# Shaping a minibinder against a Roadblock/LC7 family protein

Our target was a Roadblock/LC7 family protein from Methanococcales.

Target sequence: MGNRDLSNLIKRAYLQSLKGEREGDREEEVEAIRETIKSAKKIVVATNNEKKFKVIKNIISEICDAEIKMIDLDTKVADLSRMPAIAKGLIALDVEDADLYIARGRLGVPGSGSMLVIMDSKGRILTASLSESSAIHKESLERRIEKEVKDALRRVGL

Starting binder: MHSFADALKRHGSLSDDQLSQLFKEMTEHVVKGVKHKVKEGEEGIEQAKRRAIEFLTALHRDIEALDFLDKNLKEQALKAVEEGIEEIRRL

The predicted pose of the binder on its target:
């Protein structure tokens, strides 16, 4: 939404941080994040796994009326990153036009679990969540992803 | 552009609390992974510790480079990473 003033709120928050006048997010800023998510019309999920995609789509569809698409990305380079989920999101942002990008990937240290991120069209991380390695907590992949998505949404009051 | 620092510098972030919390949680997950390996008596504990410390050291540098992050939240995140590194060293 070009009229949501998200960019203006970010500029204000940045200047406040430089002046030392800021301690965390203001309610208005968190509300802008919620509205950006709820008003999305097109969402791309950066996965080529239909099972993972369906879990994410089902939960996100309860929050907004967006067209939600899976995208087949060559993400092997992203696995070399310390932050594969973020790298996948940025690759998706570079190759597809959407309002939001949802990406998931392992942390770059074996046994440390996975991260899910939601990015806007400018690559800003709106929210994220982490899940434990399956070696530590034996849950199905579907349930782990469900918790990741719900935790990420809950973090911003959804 | 695929580095973590580049992603965070690209357009800034509205959610300073979320970034700070994310950095703390990442640290906790890395520490927990090494602790699990120690608890289970797995092979290669010293290599796992070295990899974890290298990751957290790089994360520390990335956080330091975030000019846009709220100063107090940046310091909290840096402290959490530093404590995580020390915790791993003691394992």
């Amino acid at each position: 939404m070009g009229n949501r003033d998200l960019s203006n709120l970010i500029k204000r928050a940045y200047l406040q941080s430089l002046k030392g006048e800021r301690e965390g997010d203001r309610e208005e800023e968190v509300e802008a994040i919620r509205e950006t998510i709820k008003s999305a019309k097109k969402i791309v999920v950066a996965t080529n796994n239909e099972k993972k995609f369906k879990v994410i789509k089902n939960i996100i569809s309860e929050i907004c009326d967006a067209e939600i698409k899976m995208i087949d990305l060559d993400t092997k380079v992203a696995d070399l990153s310390r932050m594969p989920a973020i790298a996948k999101g940025l690759i998706a942002l570079d190759v597809e036009d959407a309002d939001l990008y949802i990406a998931r990937g392992r942390l770059g240290v074996p046994g440390s679990g996975s991260m899910l991120v939601i990015m806007d069209s400018k690559g800003r991380i709106l929210t994220a969540s982490l899940s434990e390695s399956s070696a530590i907590h034996k849950e199905s992949l579907e349930r782990r992803i469900e918790k990741e998505v719900k935790d990420a949404l809950r973090r911003v009051g959804l | 552009m695929h580095s973590f620092a580049d992603a965070l510098k690209r357009h800034g972030s509205l959610s300073d609390d979320q970034l700070s919390q994310l950095f703390k949680e990442m640290t906790e997950h890395v520490v927990k992974g090494v602790k699990h390996k120690v608890k289970e008596g797995e092979e290669g504990i010293e290599q796992a510790k070295r990899r974890a410390i290298e990751f957290l050291t790089a994360l520390h540098r990335d956080i330091e480079a975030l000019d846009f992050l709220d100063k107090n939240l940046k310091e909290q995140a840096l402290k959490a990473v530093e404590e995580g590194i020390e915790e791993i060293r003691r394992l």

Every structure and binding effect here came from computation, and none was measured.

## The binder's loop and neighboring helices

We began with D16Q, in the binder's second helix. Asp16 formed a salt bridge with the target's Arg22 and a backbone hydrogen bond to its Asp25. The variant outperformed the starting design in predicted binding and became our reference, the design to beat. Gln16 kept the backbone bond and traded the salt bridge for a hydrogen bond to the target's Ser17. Shedding a negative charge near Asp25 may have helped.

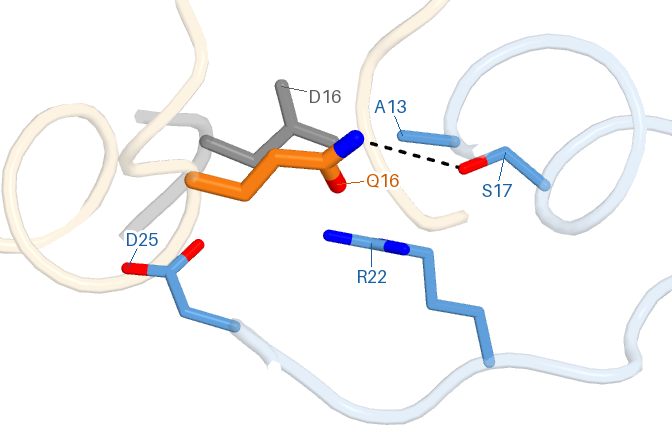
D16Q near the target's Ser17, Arg22 and Asp25, with the old side chain gray, the new one orange and target residues blue. Here and below, any dashes link polar atoms that lie close in one sampled model; the text follows the consensus of the predictions, so the two can differ.

Trial 2 was R51A, in the third helix, where Arg51 only grazed the target's Val109 and Pro110. The model expected binding to hold, so the reference stayed. Ala51 still brushed Val109, and the long side chain had apparently contributed little.

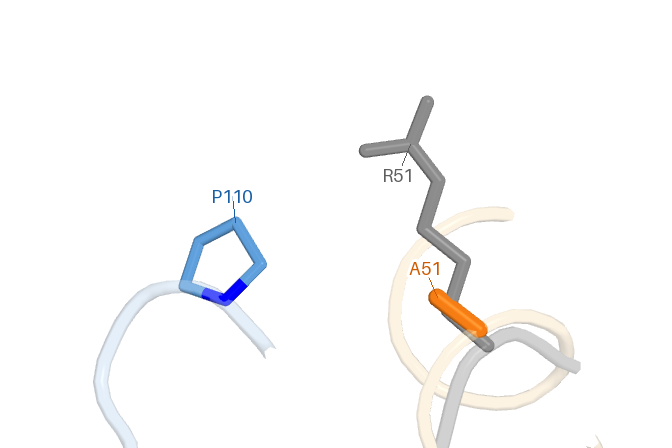
R51A beside the target's Pro110.

Now consider L14I, in the loop between the first two helices. Leu14 rested against the target's Leu6, Leu9, Ile10 and Ile33. Predicted affinity was neither raised nor lowered, and we kept leucine. Ile14 sat somewhere quite different, against the target's Ile125, Leu126 and Thr127, with a backbone hydrogen bond to Ile125. One set of contacts seemed to have compensated for another.

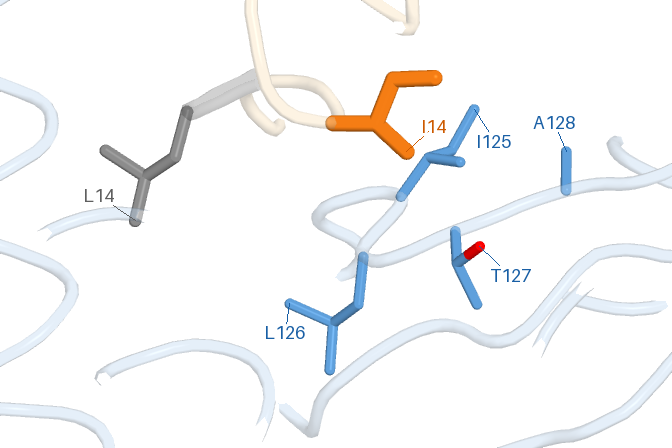
L14I with the target's Ile125, Leu126, Thr127 and Ala128, the old binder overlaid on the new pose.

## Around the target's Leu107 and Val109

Trial 4 brought H29T, in the second helix. His29 lay across the target's Leu130, Ser131 and Glu132. As a result of this swap, computed affinity decreased. Thr29 touched the target's Leu107 instead, and the binder's Lys32 lost its packing against Glu132 and Ile136. Threonine was probably too short to cover the surface that the ring had spanned.

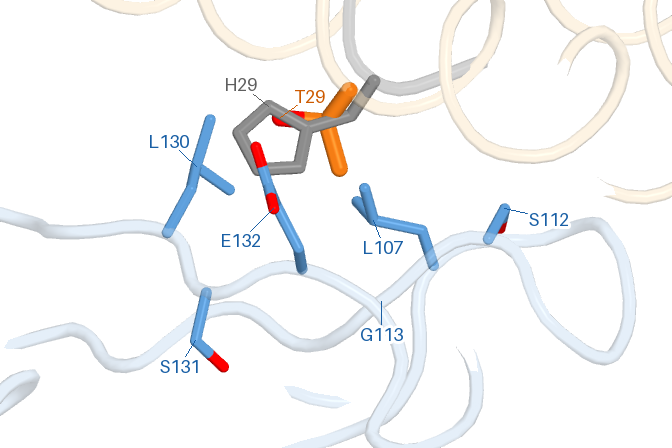
H29T among the target's Leu107, Leu130, Ser131 and Glu132.

With F55L we returned to the third helix, where Phe55 contacted the target's Arg82, Met83 and Val109. The variant's modelled binding underperformed the reference. Leu55 reached only Gly108 and Val109, which suggested that bridging these two target loops took a broader side chain.

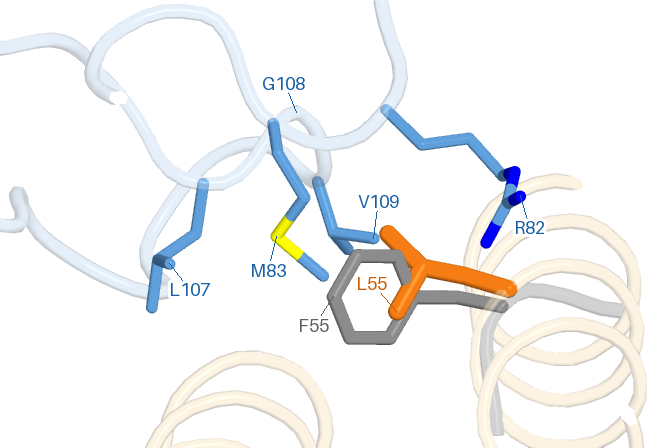
F55L with the target's Arg82, Met83, Gly108 and Val109.

## The first helix and the hydrophobic surfaces

Trial 6 paired F4L with H11G, both in the first helix. Phe4 nestled against the target's Met83, Ile86 and Ile125, while His11 touched Gly123 and hydrogen-bonded to the backbone of Lys122. For the pair, the model expected binding to hold, and neither swap was carried forward. Leu4 kept Met83 and Ile86, but Gly11 merely skimmed the target, and the binder's Gln18 lost a hydrogen bond to the backbone of Arg155. The lost contacts seemed dispensable, although the two swaps could have offset each other.

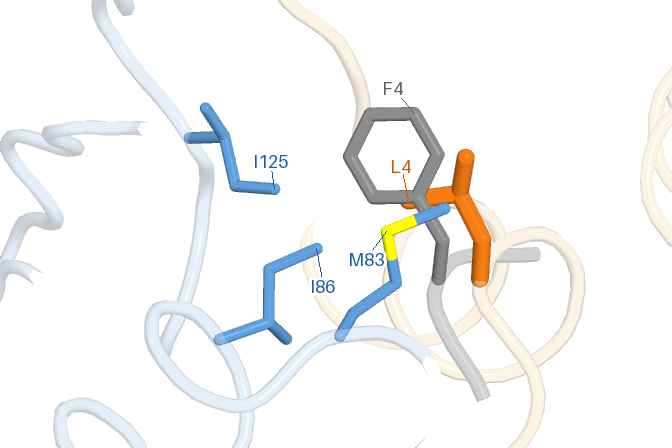
F4L beside the target's Met83, Ile86 and Ile125.

Next, take L14M, at the loop leucine that lay on the target's Leu6, Leu9, Ile10 and Ile33. Predicted affinity stayed about level with the reference, and leucine remained. Met14 kept all those neighbors except Leu9, and the binder's Gln18 again lost its bond to Arg155. With leucine, isoleucine and methionine faring alike, this position appeared to tolerate several hydrophobic shapes.

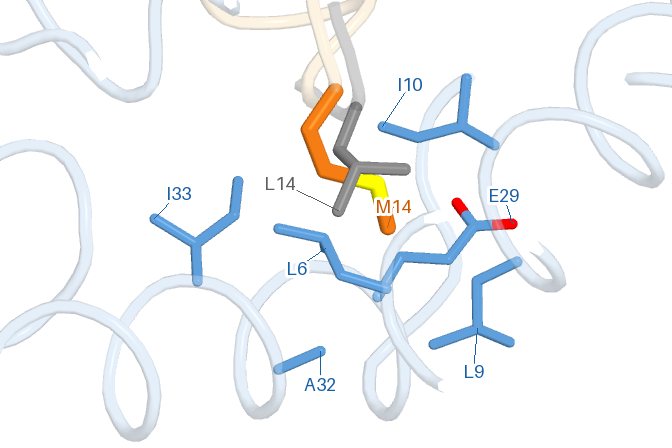
L14M with the target's Leu6, Leu9, Ile10 and Ile33.

Trial 8 was M26F, in the middle of the second helix. Met26 fitted among the target's Met83, Met115 and Leu130. With the swap, computed affinity fell. Yet Phe26 retained those partners and added Leu107, so the contacts did not explain the loss. Perhaps a rigid ring fitted less comfortably than a flexible methionine.

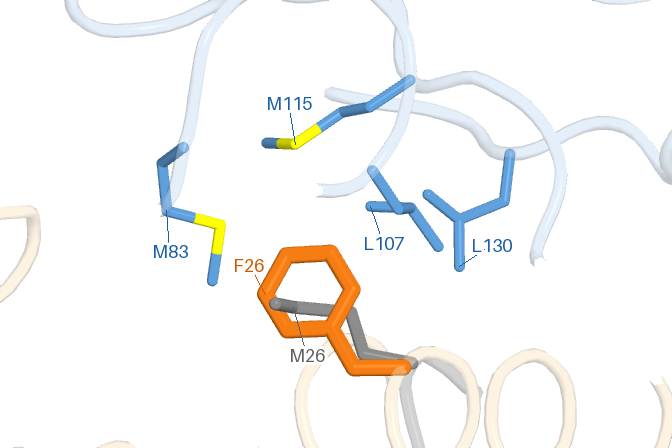
M26F among the target's Met83, Leu107, Met115 and Leu130.

Then came A7Y, in the first helix, where Ala7 scarcely reached the target's Ile86 and Leu90. The variant's predicted binding surpassed the reference, and it became the new one, carrying both D16Q and A7Y. Tyr7 packed against Ile86, Leu90, Met119 and Ile125 and hydrogen-bonded to the backbone of Gly123. Elsewhere, the binder's Gln18 and His36 gained hydrogen bonds, while its Leu8 and Met26 lost some packing. Tyrosine likely suited this site because its ring filled an underused hydrophobic space while its hydroxyl could reach a polar edge.

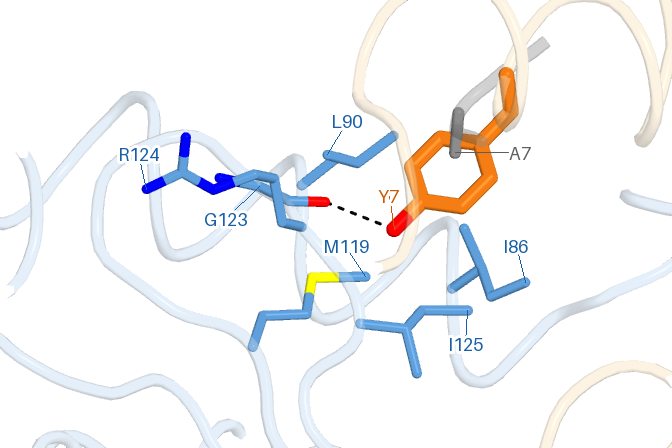
A7Y with the target's Ile86, Leu90, Met119, Gly123 and Ile125.

## Facing the target's Gly111 loop

Trial 10 was G33R, in the second helix. Gly33 made only glancing contact with the target's Gly111 and Ile136. Here the model expected binding to fall sharply. Arg33 found no lasting partner on the target. The glycine had probably allowed a close approach that left no room for a long, charged side chain.

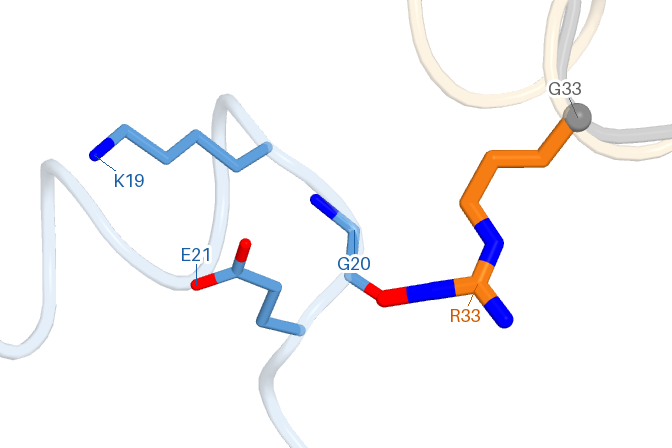
G33R with the target's Lys19, Gly20 and Glu21, the old binder overlaid on the new pose.

Across on the third helix, consider A52L. Ala52 just brushed the target's Val109. Relative to the reference, predicted affinity was lowered. Leu52 did reach the target's Gly111 and Ser112, but the binder's distant Leu14 left Leu6, Ile10 and Ile33 for Ile125. The extra bulk may have nudged the binder into a less favorable overall fit.

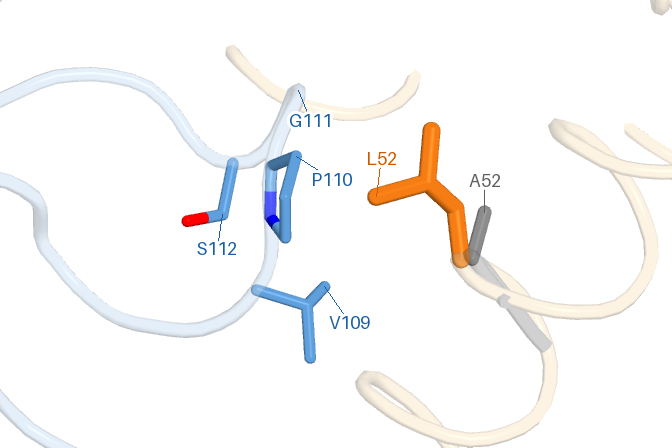
A52L beside the target's Val109, Pro110, Gly111 and Ser112.

## The target's strands and their borders

Trial 12 introduced L8F in the first helix, where Leu8 had only slight contact with the target's Ile125. Computed affinity held, and the reference was unchanged. Phe8 settled onto Ile125, and the binder's Tyr7 gained a hydrogen bond to that residue's backbone, but its Met26 lost the target's Met83. The gains and losses may have cancelled.

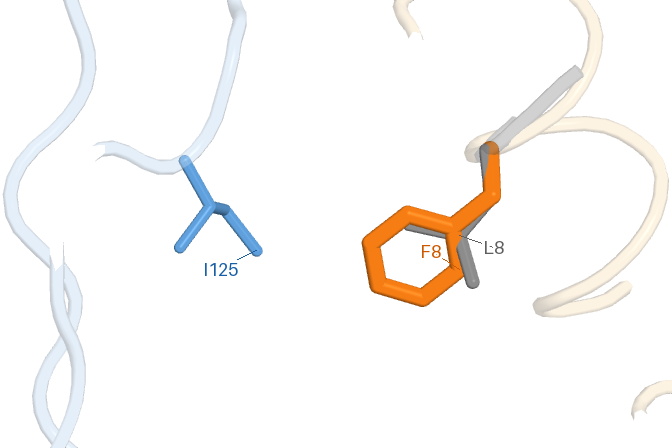
L8F next to the target's Ile125.

L22I took us to the second helix, where Leu22 sat on the target's Met115, Ala128 and Leu130. The variant's modelled binding paralleled the reference, so leucine stayed. Ile22 kept only Ala128, which hinted that this position had some packing to spare.

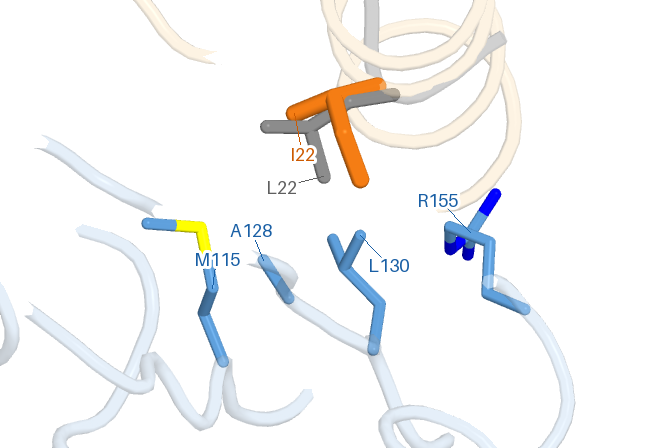
L22I with the target's Met115, Ala128, Leu130 and Arg155.

A helical turn away was E25H, at a glutamate that formed a salt bridge with the target's Arg155. The model expected binding to drop steeply. It could not place this variant on the target with confidence, so there were no reliable contacts to inspect. A plausible reading was that the charge pair had anchored the helix, and a largely neutral histidine could not replace it.

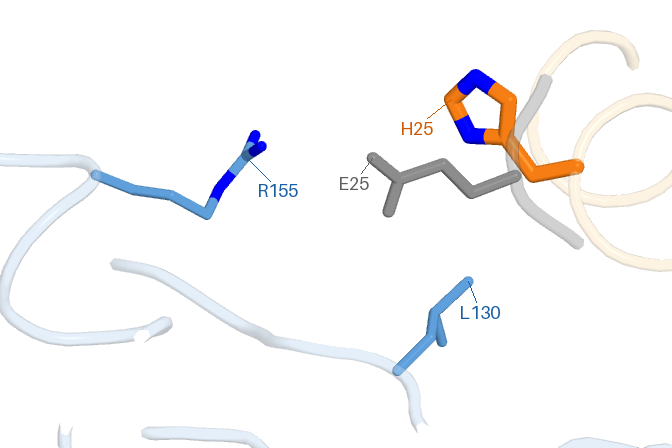
E25H near the target's Leu130 and Arg155.

Trial 15 combined F4W in the first helix with D17N in the second. Phe4 touched the target's Met83 and Ile86. Asp17 lay against the target's Gly24 and Asp25 and hydrogen-bonded with the latter, which put two negative charges close together. Predicted affinity was raised relative to the reference, and both swaps were kept. Trp4 extended the packing to Met115 and Ile125, while Asn17 preserved the hydrogen bonds without the like charge. The binder's Tyr7 also gained a bond to the backbone of Ile125. Fuller packing and reduced repulsion were both plausible causes, but neither swap was tested alone.

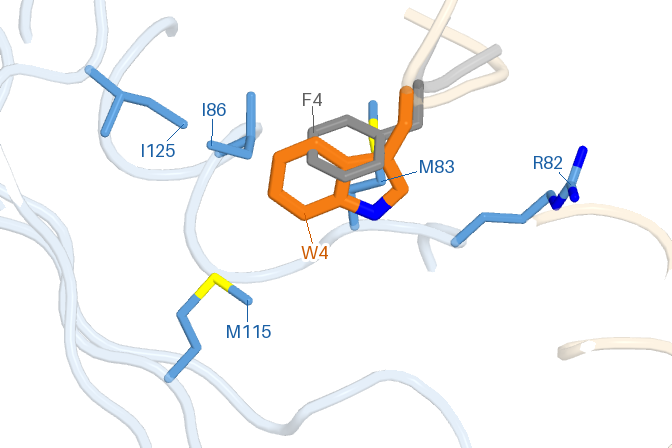
F4W with the target's Met83, Ile86, Met115 and Ile125.

## The interface as a whole

That design, carrying F4W, A7Y, D16Q and D17N, was the best overall. It was predicted to bind far better than the start, with a confidently modelled interface.

Final binder: MHSWADYLKRHGSLSQNQLSQLFKEMTEHVVKGVKHKVKEGEEGIEQAKRRAIEFLTALHRDIEALDFLDKNLKEQALKAVEEGIEEIRRL

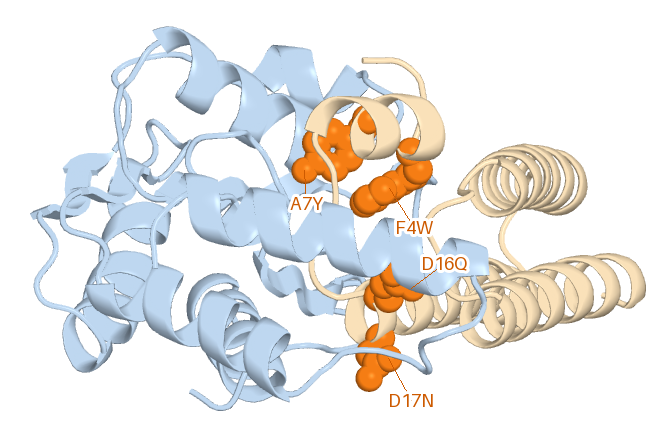
The final complex, with the target pale blue, the binder pale orange and the side chains that differ from the start as orange spheres.

So what did this target want? The predictions favored large aromatic side chains on the binder's first helix: Tyr7 against the target's Ile86, Leu90, Met119 and Ile125, and possibly Trp4 beside it. Near the target's Asp25, they favored neutral hydrogen-bonding residues, with the clearer evidence for Gln16 and only shared credit for Asn17.

They also favored keeping the binder's acidic Glu25 opposite the target's Arg155, flexible Met26 against Met115, the ring of His29 across Leu130 to Glu132, and aromatic Phe55 by Val109. Binder positions 8, 14 and 22 accepted the other hydrophobic residues tried, and position 51 did not need its arginine.

The things to avoid, by these predictions, were bulk at binder positions 33 and 52, a rigid ring at 26, smaller side chains at 29 and 55, and giving up the salt bridge at 25.